# Reshaping a nanobody against a bacterial PC4-like domain

A tyrosine sits on one of the target's strands, in a patch shared with a phenylalanine and a lysine, and the starting binder approaches it from several sides. The target is a Bradyrhizobium protein containing a transcriptional coactivator p15 (PC4) C-terminal domain, and the binder is a nanobody. Every structure and binding outcome here is computed, not measured.

Target sequence: MAVTKSNAISNAPLDLLPVEVAKLWKSPRNRKQTIVIAIKHYEGHTFLDCRMFGTNEQGQSVPTQRGVTVGIARLPEFAAGVAKALAKARELGLIAEDAQ

Starting nanobody: QVQLVESGGGLVQAGGSLRLSCAASGFTGGILYAWWYRQAPGKEREWVAAIVGFTGETWYADSVKGRFTISRDNAKNTVYLQMNSLKPEDTAVYYCNVNARLSATRFGDYWGQGTQVTVSA

Here is the predicted structure of the unmutated complex.
């Protein structure tokens, strides 16, 4: 975001980005890899970034090439898809409270 | 058609320097993330460096930190790897990997073809 191009009304909430909204370990046994879900803004475009981060030998959390980016206008559709997957997994008994 | 083309590889003596380039073309958007990887014969591909296109933040593998520098030129959609103080252990095919915004709603992940770097003792 260039300082000289601020449109205060249309850009006000965008100046608060990026925002990390969730972070998950890849698994309980692999806490060095995380899935980071964030909303970001770059060159006039807002997007969701769901990305695997790894820990390098220096202990830094580093973005990896494994991830997806979704334009913000497509976020409701993406979220609905994930919600359907969760509902299906529960129906099939794959979620821990239903799986033995 | 999106393409990534690496260049700048070659043969160099230990202690020397090379600068790799990864030129992205075929789209009007920008590079969101870029990575360099390398693969030596008979070994798995390993991560070397990462950069966030929109912030410029960088990270390096321990084996190259202080010797290699990743950078980008957003106007040219090009990513660079400056490799200094090269060692025979740096011998590998180097690959560029890019996550890019292609349009307002389209994003893509792309790999370059690789460029050979050979460091002689």
């Amino acid at each position: 975001m260039a300082v000289t191009k601020s449109n205060a009304i249309s850009n006000a909430p965008l100046d608060l980005l990026p925002v990390e909204v969730a972070k998950l370990w890849k698994s309980p046994r692999n806490r060095k890899q995380t899935i980071v879900i964030a909303i970001k803004h770059y060159e006039g475009h807002t997007f969701l970034d769901c990305r695997m981060f790894g820990t390098n030998e220096q202990g830094q959390s580093v973005p990896t090439q494994r991830g997806v980016t979704v334009g913000i206008a497509r976020l409701p559709e993406f979220a609905a898809g994930v919600a359907k997957a969760l509902a299906k997994a529960r129906e099939l008994g794959l979620i821990a409270e239903d799986a033995q | 058609q999106v393409q990534l083309v690496e260049s700048g590889g070659g043969l160099v003596q230990a202690g020397g320097s090379l600068r790799l380039s990864c030129a992205a073309s075929g789209f009007t958007g920008g590079i969101l993330y870029a990575w360099w990887y390398r693969q030596a014969p008979g070994k798995e591909r390993e991560w070397v460096a990462a950069i966030v296109g929109f912030t410029g933040e960088t990270w390096y593998a321990d084996s190259v930190k202080g010797r290699f520098t990743i950078s980008r030129d957003n106007a040219k959609n090009t990513v660079y790897l400056q490799m200094n103080s090269l060692k025979p252990e740096d011998t590998a095919v180097y690959y560029c990997n890019v996550n890019a915004r292609l349009s307002a709603t389209r994003f893509g992940d792309y790999w370059g073809q690789g460029t050979q770097v050979t460091v002689s003792a």

That tyrosine is the target's Tyr42. Numbering runs sequentially along each chain, with no antibody scheme. Substitutions are always in the binder, and each variant is compared with the working design, the best so far.

## Phe54→Pro + Asn97→Tyr

Does this pair compromise predicted recognition of the target? Yes, severely. Phe54 in CDR2 rests against the target's Lys40 and Tyr42, while Asn97 in CDR3 touches target Gln65. Proline removes an aromatic face and tyrosine adds bulk, but the variant cannot be placed reliably, so the cause is unresolved.

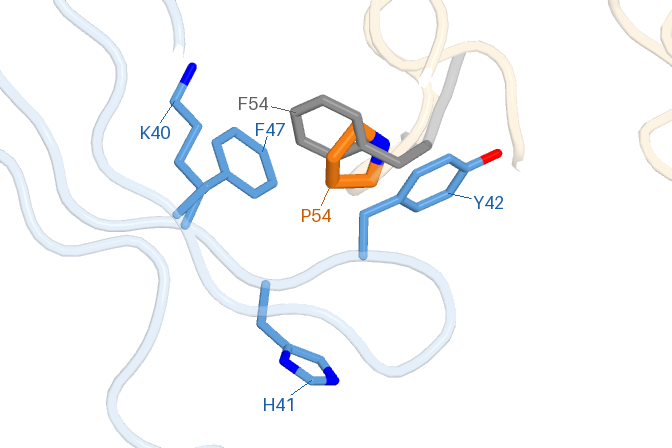
Phe54→Pro near Lys40, Tyr42 and Phe47, with the old side chain gray, the new one orange and target residues blue. Dashes in these pictures mark polar contacts in a single prediction; some don't hold up in repeat predictions, and the text doesn't count them.

## Phe54→Tyr + Asn99→Tyr + Phe107→Ser

What do these substitutions do to predicted affinity? They reduce it sharply. In CDR3, Asn99 only grazes the target's Arg51 and Thr69, while Phe107 covers its Phe47, Thr69 and Gly71. Serine gives up that ring as tyrosines arrive elsewhere, but no dependable complex emerges to show which change matters.

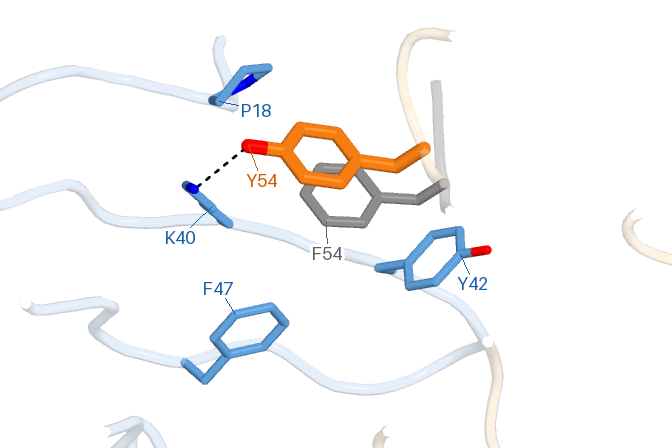
Phe54→Tyr beside the target's Pro18, Lys40, Tyr42 and Phe47.

## Tyr33→Met + Phe54→Gln

Is this pair likely to make the binder stickier? No, likely far less sticky. Tyr33 in CDR1 hydrogen-bonds to the target's Lys40 and Asp49 and lies against Arg51 and Pro63. Methionine cannot reproduce those bonds, and glutamine removes the ring at 54. Either loss could explain the uncertain docking.

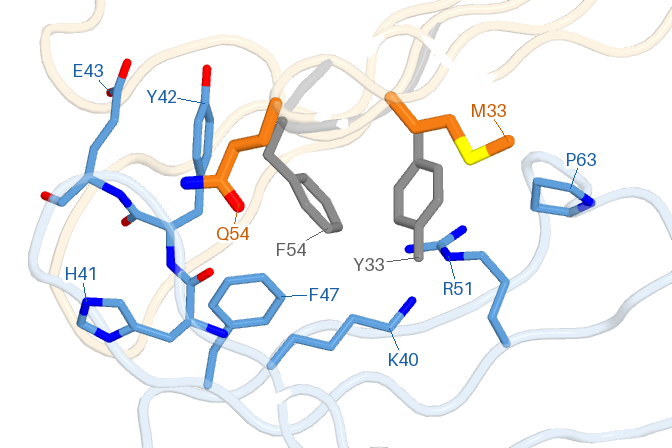
Tyr33→Met + Phe54→Gln laid onto the earlier pose, near target Lys40, Tyr42, Arg51 and Pro63.

## Asn99→Glu + Arg101→Pro

Is this variant predicted to bind more tightly than the working design? No, much more weakly. Arg101 in CDR3 forms a salt bridge with the target's Glu43 and a hydrogen bond with His45. Proline offers neither and may distort the loop, while glutamate adds a charge at 99. Their new contacts cannot be trusted.

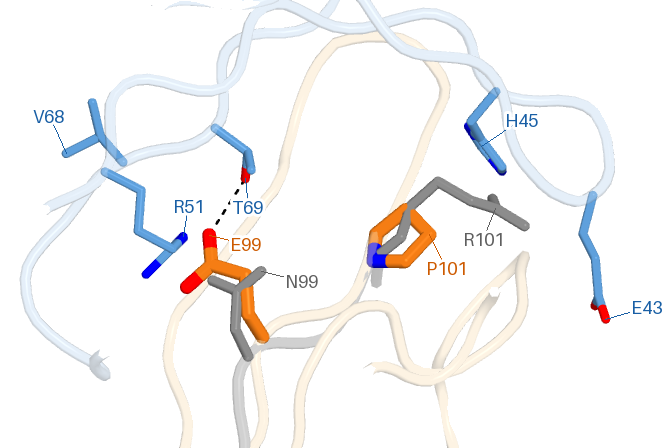
Asn99→Glu + Arg101→Pro near target Glu43, His45, Arg51 and Thr69.

## Phe107→Leu + Asp109→Phe

Does this variant lose or gain predicted affinity? It loses a great deal. Leucine keeps position 107 hydrophobic, while phenylalanine replaces a CDR3 aspartate that just brushes the target's Gln65 and Gly67. The new ring might crowd that spot, though no reliable arrangement confirms it.

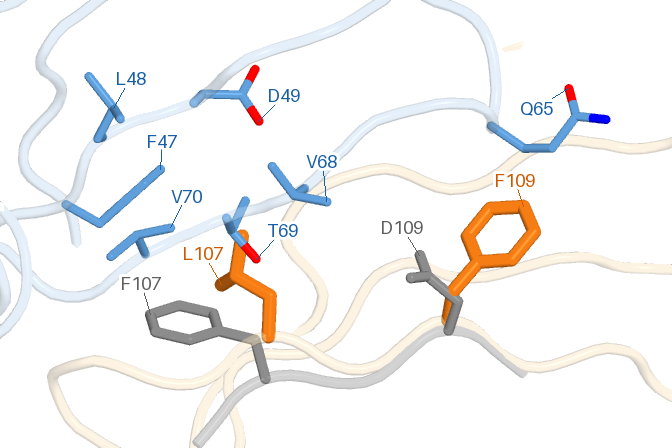
Phe107→Leu + Asp109→Phe laid onto the earlier pose, near target Phe47, Gln65 and Thr69.

## Ile31→Thr + Phe54→Tyr

Does computed binding rise after these changes? No, it falls steeply, and the binder finds no convincing position. Ile31 in CDR1 makes only glancing contact with the target's Tyr42, and Tyr54 retains an aromatic ring. The contacts do not explain so large a drop.

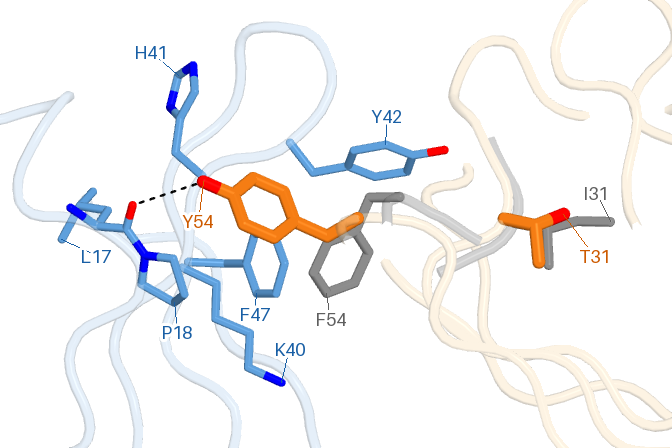
Ile31→Thr + Phe54→Tyr around target Lys40, Tyr42 and Phe47.

## Val52→Thr + Arg101→Met

Do these substitutions compromise predicted recognition? No, it improves, and this becomes the working design. Met101 trades arginine's salt bridge and hydrogen bond for packing against the target's Tyr42, Glu43 and His45. A flexible, nonpolar chain may suit those rings. In CDR2, Val52 skimmed target Pro63 and Thr52 makes no lasting contact, though it could contribute indirectly.

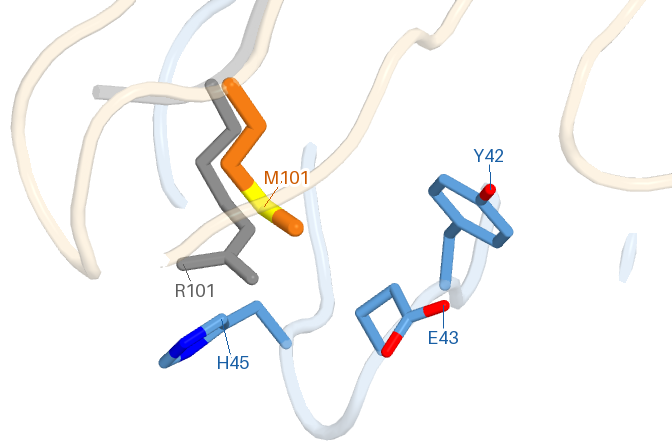
Arg101→Met beside target Tyr42, Glu43 and His45.

## Tyr33→Val + Asn97→Pro

What does this pair do to modelled affinity? It cuts it drastically. Valine lacks the reach and hydroxyl that link Tyr33 to the target's Lys40 and Asp49. Proline, replacing a light contact with target Gln65, may strain the base of CDR3. Both explanations are inferences, since the complex is poorly defined.

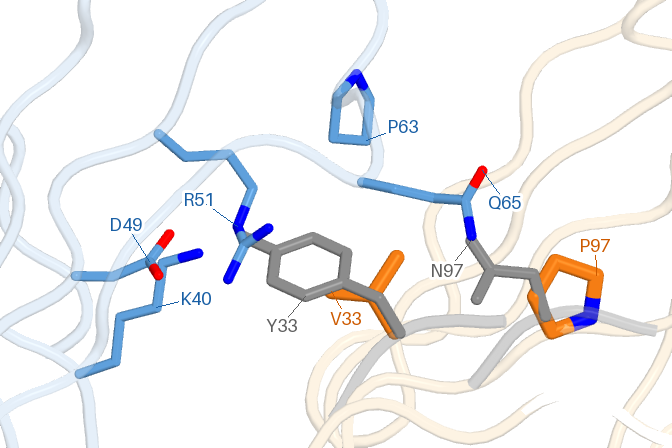
Tyr33→Val + Asn97→Pro near target Lys40, Asp49, Pro63 and Gln65.

## Tyr33→Trp + Ala104→Pro

Are these changes likely to make the binder stickier? No, likely much less sticky, with no settled binding mode. Tryptophan keeps position 33 aromatic but is larger and lacks the hydroxyl. Proline also constrains CDR3 where Ala104 meets the target's His45, so neither can be singled out.

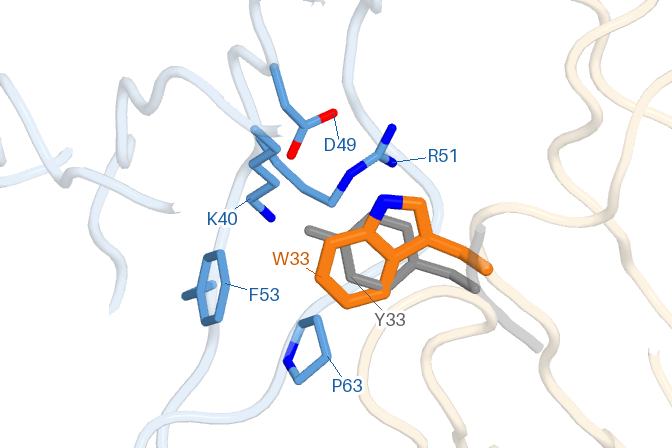
Tyr33→Trp among target Lys40, Asp49, Arg51 and Pro63.

## Leu32→Val + Asn97→His + Phe107→Asn

Is this variant expected to bind more tightly? No, binding is predicted to weaken. Leu32 in CDR1 spans the target's Tyr42 and Phe47, but the shorter valine reaches only Phe47. His97 leans on target Gln65, and Asn107 swaps broad ring contact for hydrogen bonds to target Thr69. Met101 shifts from target Tyr42 and Glu43 toward Phe47. The new bonds may not repay the lost packing.

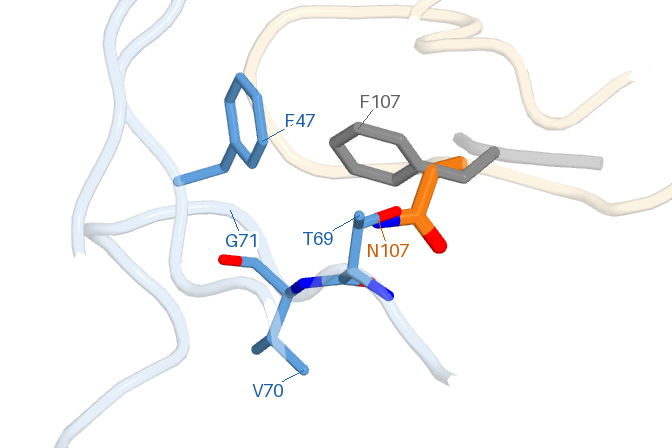
Phe107→Asn beside target Phe47, Thr69 and Gly71.

## Gly53→Arg + Phe54→Ala

Does predicted affinity go down or up with this pair? It goes down. Gly53 in CDR2 hardly meets the target's Tyr42, whereas arginine hydrogen-bonds to it and forms a salt bridge with Glu43. However, Ala54 leaves the target, framework Asn74 loses its bond to Tyr42, and Met101 loses Glu43. Those losses seem to outweigh the new charge pairing.

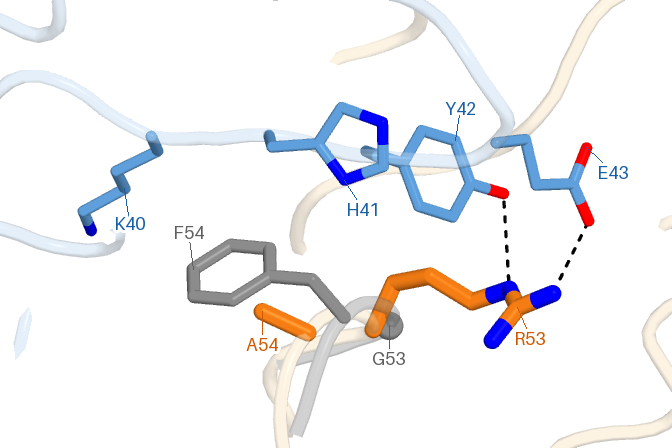
Gly53→Arg + Phe54→Ala near target Lys40, Tyr42 and Glu43.

## Leu32→Phe + Gly53→Tyr

Does modelled binding rise with these added rings? No, it falls. Phe32 keeps leucine's target partners, Tyr42 and Phe47. Tyr53 settles against target Tyr42 and Phe54 gains target Phe47, while Met101 loses Glu43. These mostly added contacts do not explain the decline, although CDR2 may need glycine's flexibility.

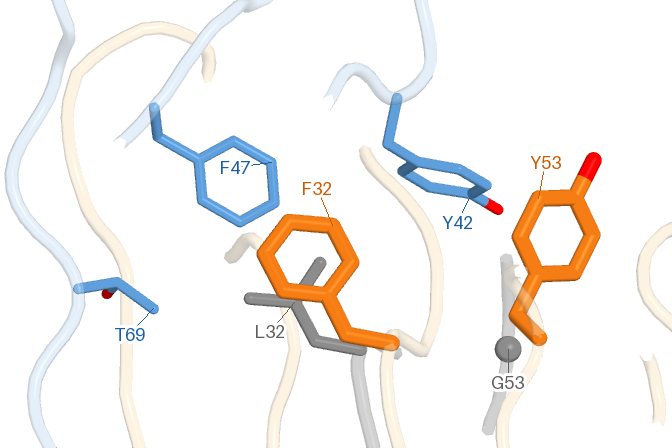
Leu32→Phe + Gly53→Tyr near target Tyr42, Phe47 and Thr69.

## Trp35→Asn + Asn97→His

Does this pair compromise predicted recognition? Yes, badly, leaving the binder's placement uncertain. Trp35 in CDR1 lies along the target's Pro63, Thr64 and Gln65 and hydrogen-bonds to the Pro63 backbone. Asparagine is probably too small to do both jobs, though histidine also changes the surface facing Gln65.

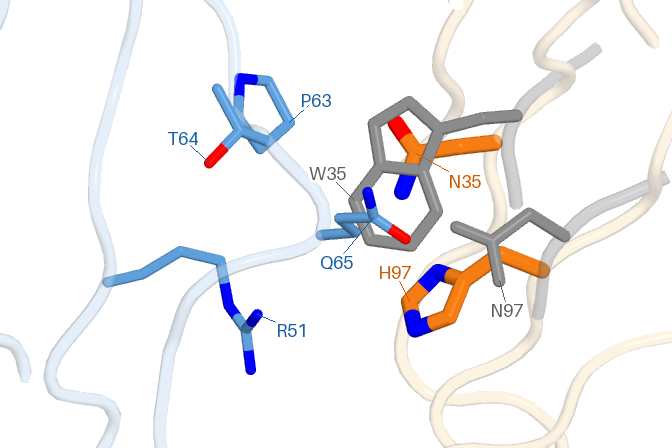
Trp35→Asn + Asn97→His near target Pro63, Thr64 and Gln65.

## Gly29→Leu + Asn99→Tyr + Phe107→Ser

What do these substitutions do to predicted affinity? They raise it, and all are carried forward. Leu29 in CDR1 reaches the target's His45, where glycine had no stable contact. Tyr99 turns a marginal contact into packing against target Arg51 and Gly67. Ser107 exchanges ring contact for a hydrogen bond to target Thr69, and Asp109 closes in on target Gln65.

The same changes at 99 and 107 fared poorly earlier, with Tyr54 and without Leu29, Thr52 or Met101. Their value appears to depend on context.

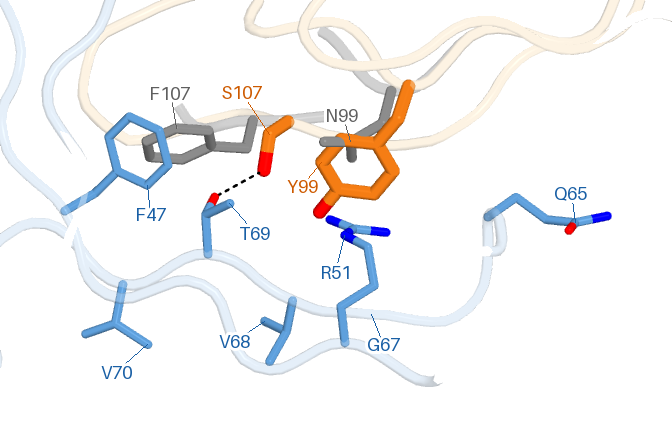
Asn99→Tyr + Phe107→Ser near target Phe47, Arg51, Gly67 and Thr69.

## Tyr33→Glu + Trp35→Tyr + Trp59→Ile

Is this trio likely to make the binder stickier? No, likely far less sticky. All the original rings touch the target's Pro63, with Trp59 in CDR2 also covering Gln60 and Val62. Shrinking them probably dismantles that enclosure, and Glu33 could repel target Asp49. No credible complex is available to check.

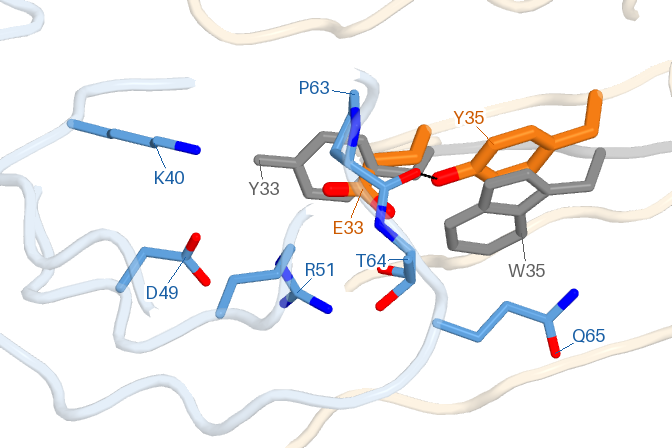
Tyr33→Glu + Trp35→Tyr near target Lys40, Asp49, Pro63 and Gln65.

## Phe54→Tyr + Asp109→Ala

Is this variant predicted to bind more tightly than the working design? Yes, and both substitutions are kept. Tyr54 preserves the packing against the target's Lys40 and Tyr42, adds a hydrogen bond to Lys40 and reaches Pro18. Ala109 sheds a charge while still touching target Gln65, although framework Tyr37 loses its bond to that residue. Tyr54 appeared in much poorer variants earlier, so it cannot take the credit alone.

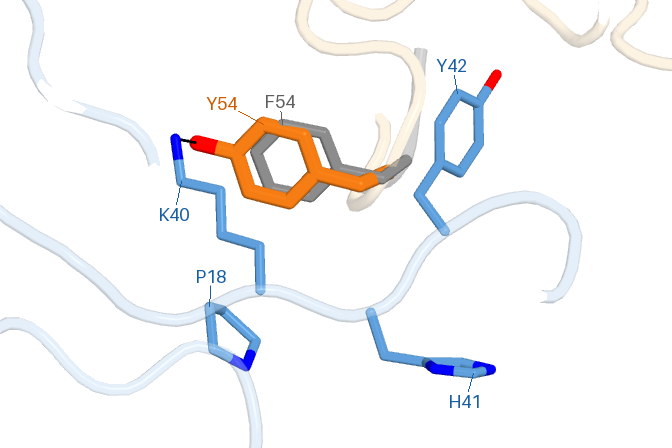
Phe54→Tyr beside target Pro18, Lys40 and Tyr42.

## The resulting design

This last variant is the best overall, predicted to bind far better than the start, with moderate confidence in its interface. It carries Gly29→Leu + Val52→Thr + Phe54→Tyr + Asn99→Tyr + Arg101→Met + Phe107→Ser + Asp109→Ala.

Final nanobody: QVQLVESGGGLVQAGGSLRLSCAASGFTLGILYAWWYRQAPGKEREWVAAITGYTGETWYADSVKGRFTISRDNAKNTVYLQMNSLKPEDTAVYYCNVYAMLSATRSGAYWGQGTQVTVSA

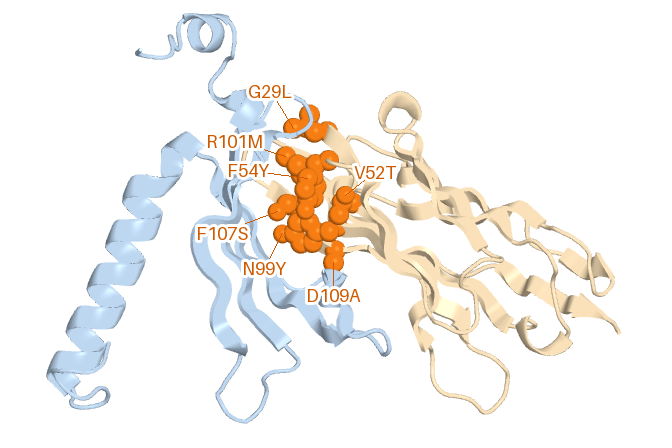
The final complex, with the target pale blue, the binder pale orange and changed side chains as orange spheres.

## What this target wants

The predictions favor an aromatic core in the binder: Tyr33 bonding to the target's Lys40 and Asp49, with Trp35 and Trp59 around target Pro63. Near target Tyr42, they favor Leu32, glycine at 53 and a ring at 54, here tyrosine.

Around that core, they favor nonpolar Leu29 and Met101 at the target's His45 and Phe47, Tyr99 against its Arg51, and small side chains at 107 and 109. Binder Asn97 stays to bond with target Gln65.

They disfavor replacing Tyr33 or Trp35, enlarging position 53 and introducing proline into the tested CDR positions. Salt bridges to target Glu43 appear dispensable. Because no substitution was tested alone, these preferences are best trusted in the combinations where they arose.